# Designing a minibinder against a Streptomyces amidase

The target is N-acetylmuramoyl-L-alanine amidase from Streptomyces.

Target sequence: MSTRTGPQKYPGANRDHWYQTRFGGDRMEVNVVVLHTTEGRSLPDYQGGAVAPNLTAVPDLAARKLKWYQHFDIDISSRALANLRGGVETNTLNVCQVELVGTCAPETHTKWKTGDKSHVYWPKAPEWALREVASFLAWAHLHHDVPLRGPALWPAYPKSYGNGGGQRMSFSRWNSFRGVCGHMHVPENLHGDPGAIDFDTLIGYAKSAAQD

Starting binder sequence: KQELIEKIAEELAEFIDKNEPKIKVEYFTKSTLKQSFLAYLYENGLPVLFLFFTDEEEQEILKLAKEKVKEIREKR

Predicted structure:
């Protein structure tokens, strides 16, 4: 039976879009963080919360910060992964889900850049954005025992979509996995976010932040 | 250009239904539909078409594709 250990609210996160009341999840003990990109430029409405993650990070490019929104307690399962009946558990048991507002797709980045639409392209995210994500990962490590490691392969979107990119975990590996991965690594899911983010740098920043 | 939008939306809907047959239509968000659209274009050798459409035209393609997935499944 799961126990909810550690702080349940990320310090400074805005809770004005709290979906847990309506979409109560299962109690769990987090030891995995799954990173997503929203593929939009603003806070999604998540269909009233029906597909919401635990947290959403919204870039403020002028301030060079992320505005964090929290929708569920850390140890309450959220709704951002496909969780097929008769398959493996993907949303429940141990996963904290984080949506990063922006795009992982080079084609979307090109289109938004051409259209002069400010955004974060996460594979080339600025250092301040990666450090903000790293601070969350360090916090999850210190307070919820999330290991600061993850898969080796982070193919670029669209190669990361589907099952052909070589990065998606087997059921066996997923069931034993602890650490940080992308939506693109989760079995029975087809989405290819967060693409070719600089995962080694991100984890390096998180390890440094956890030492402080 | 509207005829092309509708043709692409039909093909995209078939692509989505083939690849995500068990995902309920109400769970298809703008984000998930956009990822499917880019993957569809890539798989069909058409990635240049993504840049051809305005954001508004893209959103229309995604909306129509979602509606057409619903229609495909209702005929089943």
């Amino acid at each position: 039976m799961s126990t909810r250990t550690g702080p349940q609210k990320y310090p400074g996160a805005n809770r004005d879009h709290w979906y847990q009341t309506r979409f109560g999840g299962d109690r769990m003990e987090v030891n995995v963080v799954v990173l997503h990109t929203t593929e939009g430029r603003s806070l999604p409405d998540y269909q009233g919360g029906a597909v919401a993650p635990n947290l959403t990070a919204v870039p403020d490019l002028a301030a060079r910060k992320l505005k964090w929104y929290q929708h569920f307690d850390i140890d309450i399962s959220s709704r951002a992964l496909a969780n097929l009946r008769g398959g493996v558990e993907t949303n429940t048991l141990n996963v904290c889900q984080v949506e990063l507002v922006g795009t992982c797709a080079p084609e979307t980045h090109t289109k938004w850049k051409t259209g002069d639409k400010s955004h974060v392209y996460w594979p080339k995210a600025p250092e301040w954005a990666l450090r903000e994500v790293a601070s969350f990962l360090a916090w999850a490590h210190l307070h919820h025992d999330v290991p600061l490691r993850g898969p080796a392969l982070w193919p670029a979107y669209p190669k990361s979509y589907g099952n052909g990119g070589g990065q998606r975990m087997s059921f066996s590996r997923w069931n034993s996995f602890r650490g940080v991965c992308g939506h693109m690594h989760v079995p029975e899911n087809l989405h290819g976010d967060p693409g070719a983010i600089d995962f080694d740098t991100l984890i390096g920043y998180a390890k440094s932040a956890a030492q402080d | 250009k509207q005829e092309l939008i509708e043709k692409i939306a039909e093909e995209l809907a078939e692509f989505i239904d083939k690849n995500e047959p068990k995902i309920k239509v109400e769970y298809f968000t703008k984000s998930t539909l956009k990822q499917s659209f880019l993957a569809y274009l890539y798989e069909n050798g058409l990635p240049v078409l993504f840049l051809f459409f305005t954001d508004e035209e893209e959103q229309e393609i995604l909306k129509l594709a979602k509606e057409k997935v619903k229609e495909i499944r209702e005929k089943r």

All structures and binding effects here are computed predictions, not experimental measurements.

## Y27F and A39I

Q: The binder's loop residue Y27 rests on target V51, while A39 in helix 2 touches target Y161 and makes a backbone hydrogen bond to Y157. What do Y27F and A39I do?

A: Predicted binding is greatly reduced, with no reliable pose. Either the missing hydroxyl or the bulkier, branched isoleucine could be responsible.

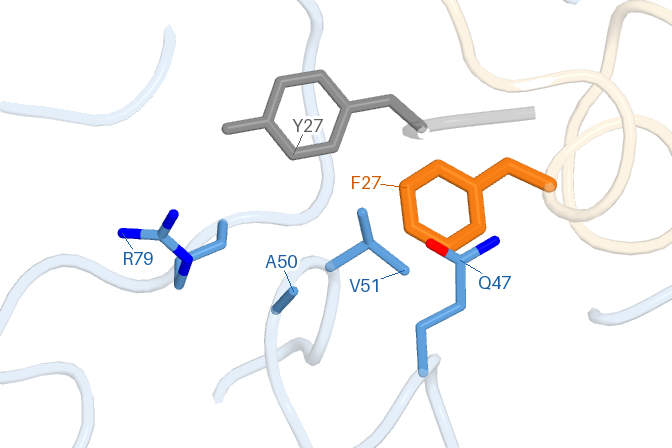
Y27F, overlaid on the earlier pose, near target Q47, A50, V51 and R79, with the old side chain gray, the new one orange and target residues blue. Each close-up shows one of several predicted models, with close polar atoms joined by dashes; only those that persist from model to model count as bonds in the text.

## S31T and E58Y

Q: S31 in helix 2 hydrogen-bonds to the backbone of target T38, and E58 in helix 4 forms a salt bridge with target K111. How do S31T and E58Y fare?

A: Computed binding goes down, and the binder's placement is uncertain. Tyrosine cannot replace the salt bridge, though threonine's extra methyl may also matter.

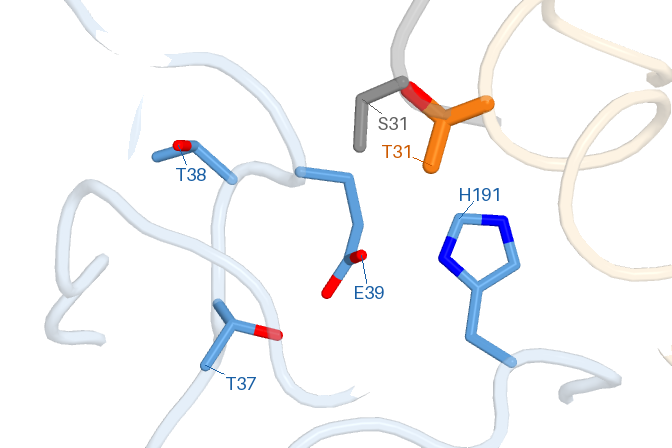
S31T near target T37, T38, E39 and H191.

## T29S and Q35M

Q: Loop residue T29 touches target Q47. Q35 in helix 2 lies against target E39, Y157 and H191, with hydrogen bonds to Y157, G192 and D193. What follows from T29S and Q35M?

A: Predicted binding is improved, making this the running best. S29 only grazes target Q47 and V51. M35 keeps the glutamine's packing and backbone bond to Y157, and now packs against G192 and D193 instead of hydrogen-bonding. A flexible nonpolar chain may suit this site, though neither mutation is tested alone.

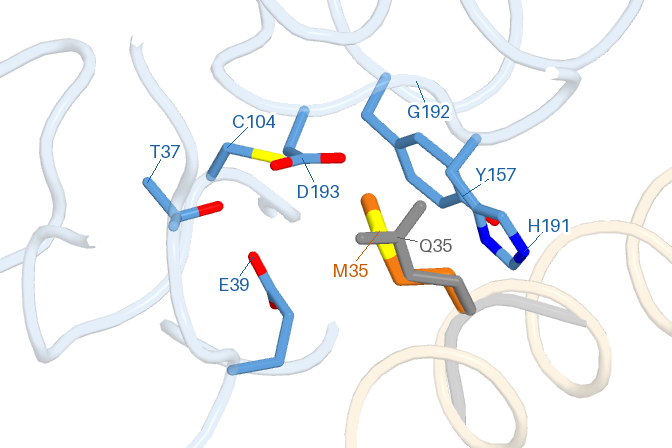
Q35M among target E39, Y157, H191, G192 and D193.

## T32I and K34N

Q: In helix 2, T32 contacts target H191 and K34 contacts target T108. What happens with T32I and K34N?

A: The pair is computed to be unfavorable. I32 still meets H191, but N34 merely brushes target E39 and T108, and the binder loses its backbone bonds from F28 to Q47 and A39 to Y157. Asparagine may be too short here.

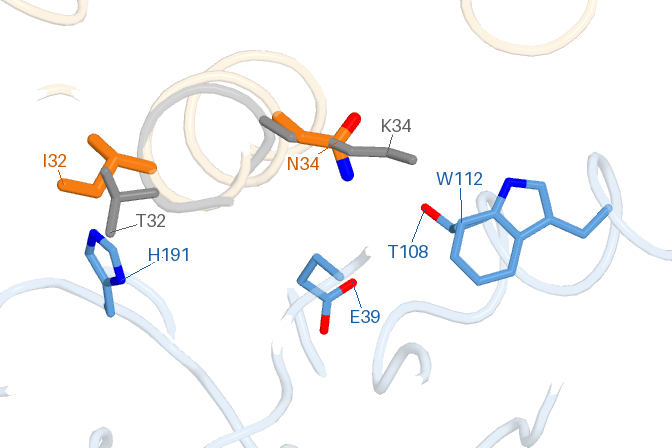
K34N and T32I near target E39, T108, W112 and H191.

## E20Y

Q: Loop residue E20 touches target L190 and H191 and hydrogen-bonds to the latter. What does E20Y do?

A: Computed binding goes up sharply, giving a new running best. Y20 packs against L190 and hydrogen-bonds to target Y161. Binder N19 gains the same contacts and Y27 reaches target A50, although K22 and S31 lose contacts. The ring probably covers the leucine better while its hydroxyl anchors the loop.

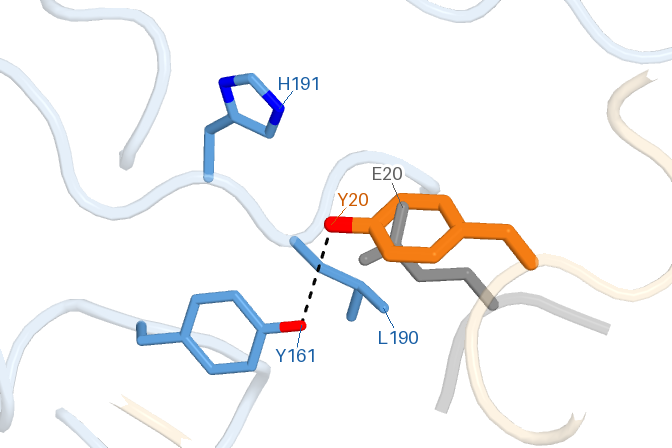
E20Y beside target Y161, L190 and H191.

## L38Y and K66H

Q: L38 in helix 2 sits against target E107 and Y157, while K66 in helix 4 skims target Q47. How do L38Y and K66H compare?

A: They are predicted to be strongly deleterious. Y38 keeps Y157 but trades E107 for target A105, and H66 has no lasting contact. The ring may fit poorly in the leucine's space.

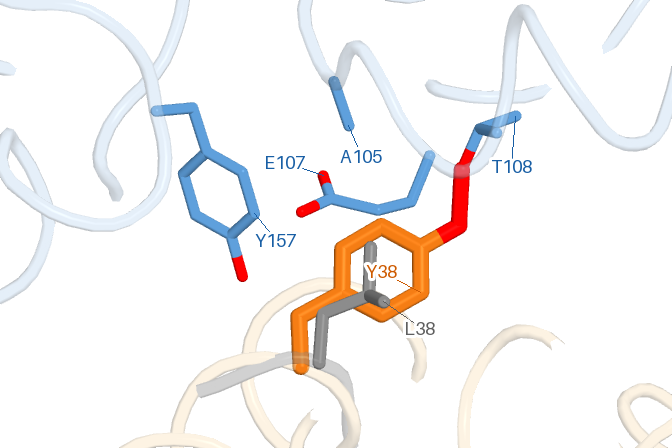
L38Y near target A105, E107, T108 and Y157.

## Y20F and S29L

Q: Binder Y20 touches target L190 and hydrogen-bonds to Y161, while S29 lightly contacts target Q47, V51 and H191. What comes of Y20F and S29L?

A: The variant is expected to reduce affinity. F20 packs against Y161, L190 and H191, and L29 against V51, while binder Y27 leaves target A50. Despite new hydrogen bonds elsewhere, the lost hydroxyl may be costly, though L29 could share the blame.

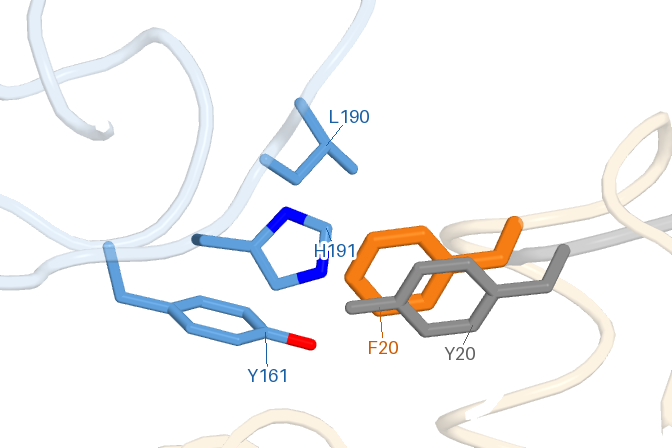
Y20F beside target Y161, L190 and H191.

## F28S

Q: Loop residue F28 hydrogen-bonds to target Q47 through its backbone. Does F28S make a difference?

A: Predicted binding drops steeply, and no dependable pose emerges. Serine can make the same backbone bond, so that contact does not explain the result. The ring may support the binder's own loop.

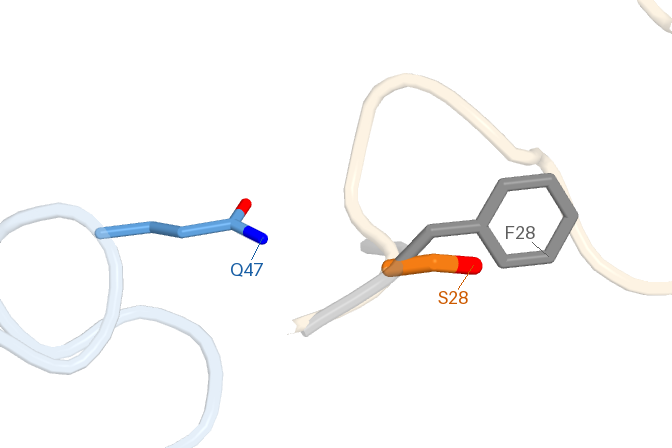
F28S near target Q47.

## F15Q and L51A

Q: F15 in helix 1 leans on target Y161, and L51 in helix 3 on target T110 and K111. What is the effect of F15Q and L51A?

A: The combination is computed to be highly unfavorable. Neither new residue holds a steady target contact, and binder N19 loses its bond to Y161. Removing hydrophobic surface from both patches is the likely cause.

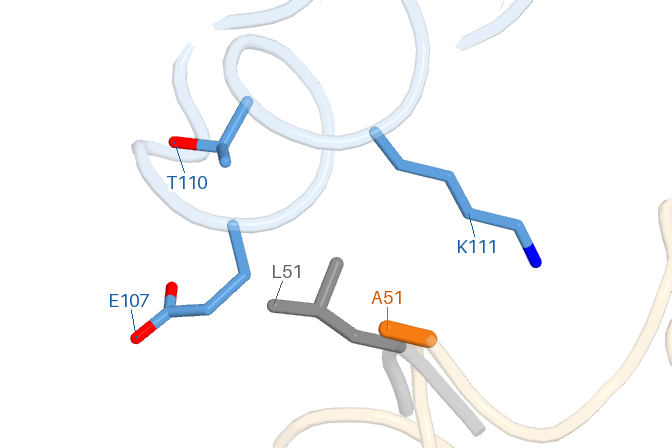
L51A near target E107, T110 and K111.

## F50M and F53H

Q: F50 in helix 3 lies against target E107, T108 and K111, and both it and loop residue F53 make backbone hydrogen bonds to K111. What do F50M and F53H bring?

A: Computed binding falls a long way, with no convincing pose. The phenylalanines may position the backbone for K111, but their roles cannot be separated here.

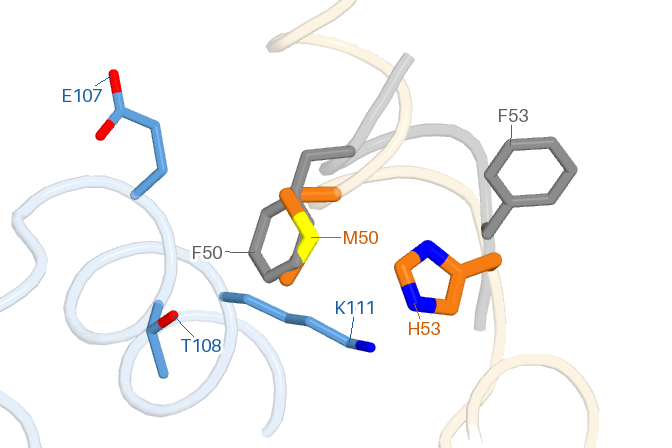
F50M and F53H near target E107, T108 and K111.

## L38K and E58Q

Q: Binder L38 touches target E107 and Y157, and binder E58 pairs with target K111. How does the design respond to L38K and E58Q?

A: Predicted binding is much reduced, and the model cannot place the binder with confidence. Burying a charge at 38 may be costly even beside E107, and glutamine cannot form the salt bridge.

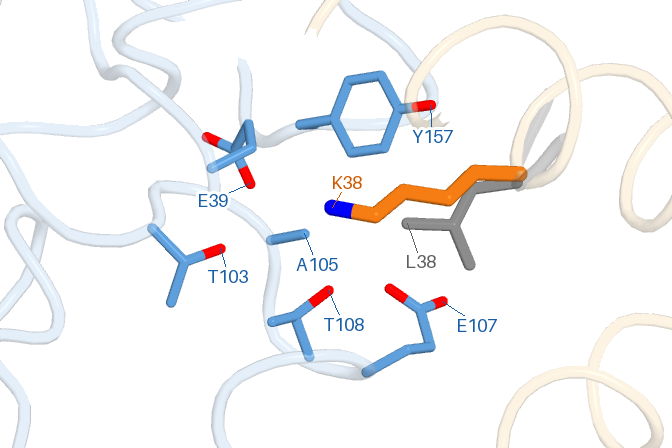
L38K, overlaid on the earlier pose, near target E39, A105, E107, T108 and Y157.

## Y20Q

Q: Binder Y20 links target L190 and Y161. What happens with Y20Q alone?

A: It is predicted to be severely deleterious. Q20 still touches L190 but misses Y161, while binder N19 loses both residues and Y27 loses target A50. Being polar is apparently not enough without tyrosine's ring and reach.

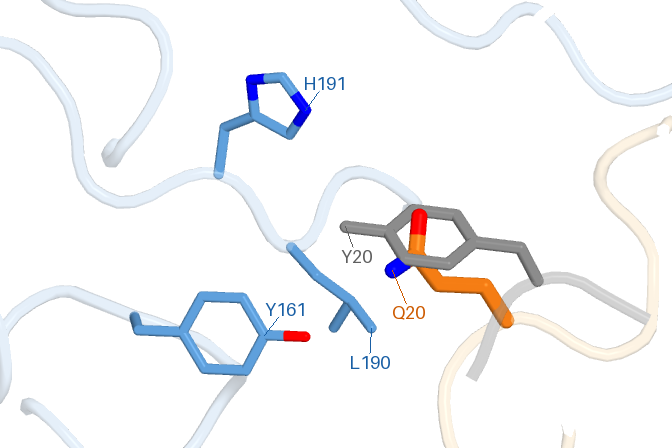
Y20Q beside target Y161, L190 and H191.

## K30Y and K66R

Q: K30 in helix 2 has no persistent target contact, and K66 only grazes target Q47. What do K30Y and K66R do?

A: The pair is expected to enhance affinity and becomes the running best. Y30 packs against target E39, as binder K34 now does, and binder Y42 gains a hydrogen bond to target E107. R66 remains marginal, so the added ring is the likelier, though unproven, contributor.

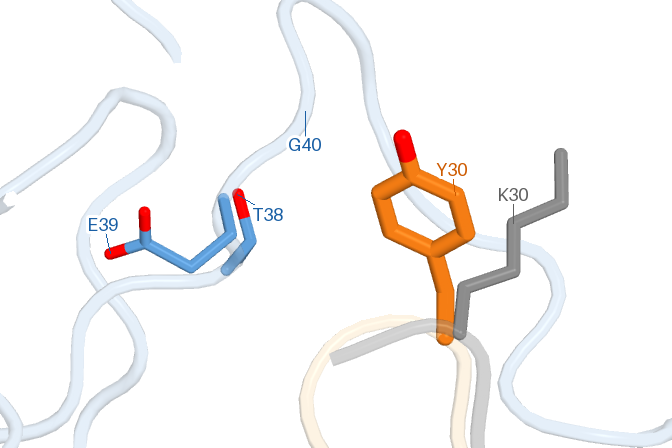
K30Y near target T38, E39 and G40.

## Y30K and Y42A

Q: Binder Y30 covers target E39. Y42 in helix 2 touches target E107 and P158 and hydrogen-bonds to E107. What follows from Y30K and Y42A?

A: Computed binding goes down. K30 only brushes target Q47, and A42 keeps just P158. Each mutation removes a contact with a target glutamate, and either could explain the decline.

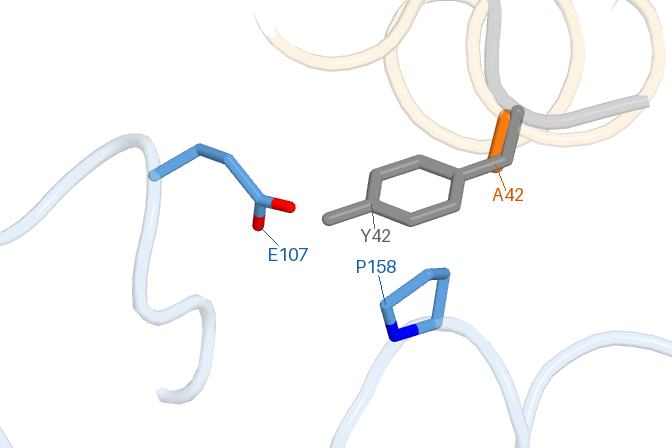
Y42A near target E107 and P158.

## A39L and Y42K

Q: Binder A39 touches target Y161 and bonds through its backbone to Y157, while Y42 spans target E107 and P158. How do A39L and Y42K fare?

A: Predicted binding is reduced. L39 keeps Y161 but loses the Y157 bond, and K42 contacts P158 without pairing with E107. Binder F15 and Y20 also lose their Y161 contacts, suggesting crowding by the leucine.

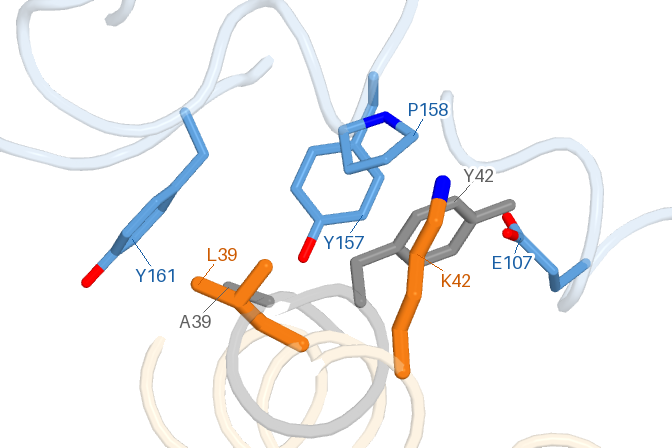
A39L and Y42K near target E107, Y157, P158 and Y161.

## Y20L and R66Q

Q: Binder Y20 engages target L190 and Y161, while R66 skims target Q47. What is the result of Y20L and R66Q?

A: They are computed to be very unfavorable. L20 retains only L190, Q66 has no stable contact, and binder N19 again loses its bond to Y161. The resemblance to Y20Q points toward the missing tyrosine.

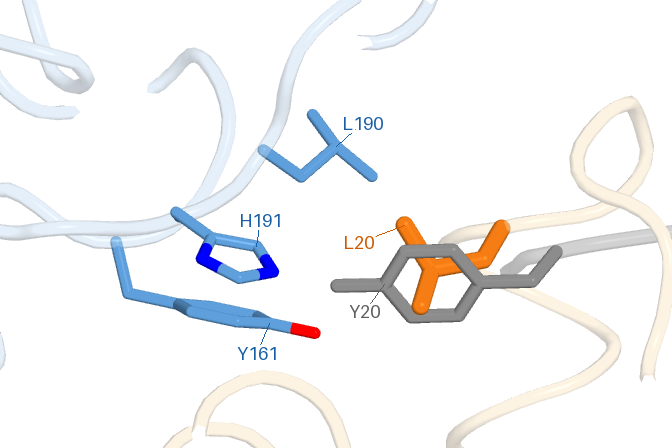
Y20L beside target Y161, L190 and H191.

## A39L

Q: Binder A39 sits against target Y161, its backbone bonded to Y157. What does A39L do by itself?

A: It is expected to reduce affinity. L39 touches Y161, but the Y157 bond disappears, as do the contacts of binder F15 with Y161, M35 with G192 and D55 with K117. Extra bulk probably pushes helix 2 away, which also fits the earlier leucine and isoleucine variants.

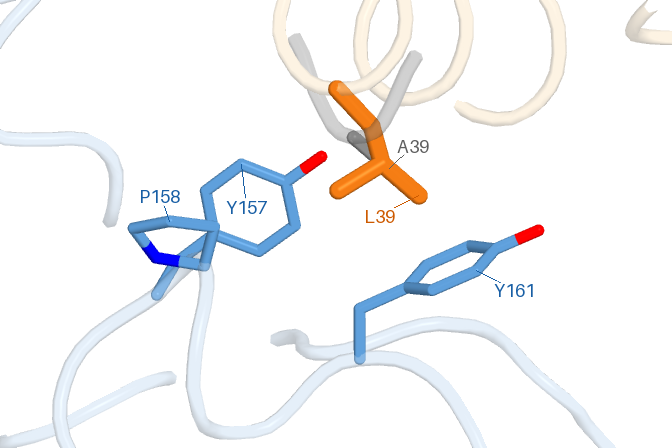
A39L near target Y157, P158 and Y161.

## The final design

The best design overall carries E20Y, T29S, K30Y, Q35M and K66R. Its predicted binding is far better than the starting design's, and its interface is modelled with confidence.

Final binder sequence: KQELIEKIAEELAEFIDKNYPKIKVEYFSYSTLKMSFLAYLYENGLPVLFLFFTDEEEQEILKLAREKVKEIREKR

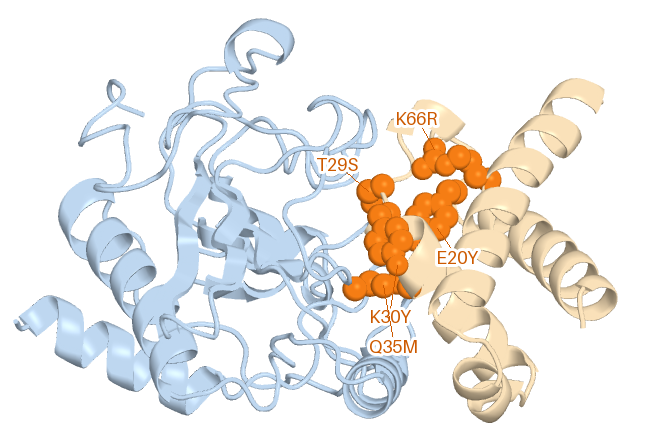
The final complex, with the target pale blue, the binder pale orange and side chains that differ from the start as orange spheres.

## What this target wants

The predictions favor tyrosine at binder position 20, with its ring on target L190 and its hydroxyl at Y161, supported by F15 and N19. Along helix 2, they favor a small alanine at 39, which preserves the backbone bond to target Y157. Paired mutations also suggest methionine at 35, leucine at 38, a long lysine at 34, and tyrosines at 30 and 42 against target E39 and E107.

Around target K111, the favored arrangement keeps the binder's hydrophobic F50, L51 and F53 and the acidic E58, with D55 pairing with target K117. This evidence, too, comes from mutations made in pairs.

The clearest things to avoid, according to the predictions, are replacing the binder's Y20, enlarging A39 and stripping the ring from F28, whose side chain seems to matter even though its target contact runs through the backbone.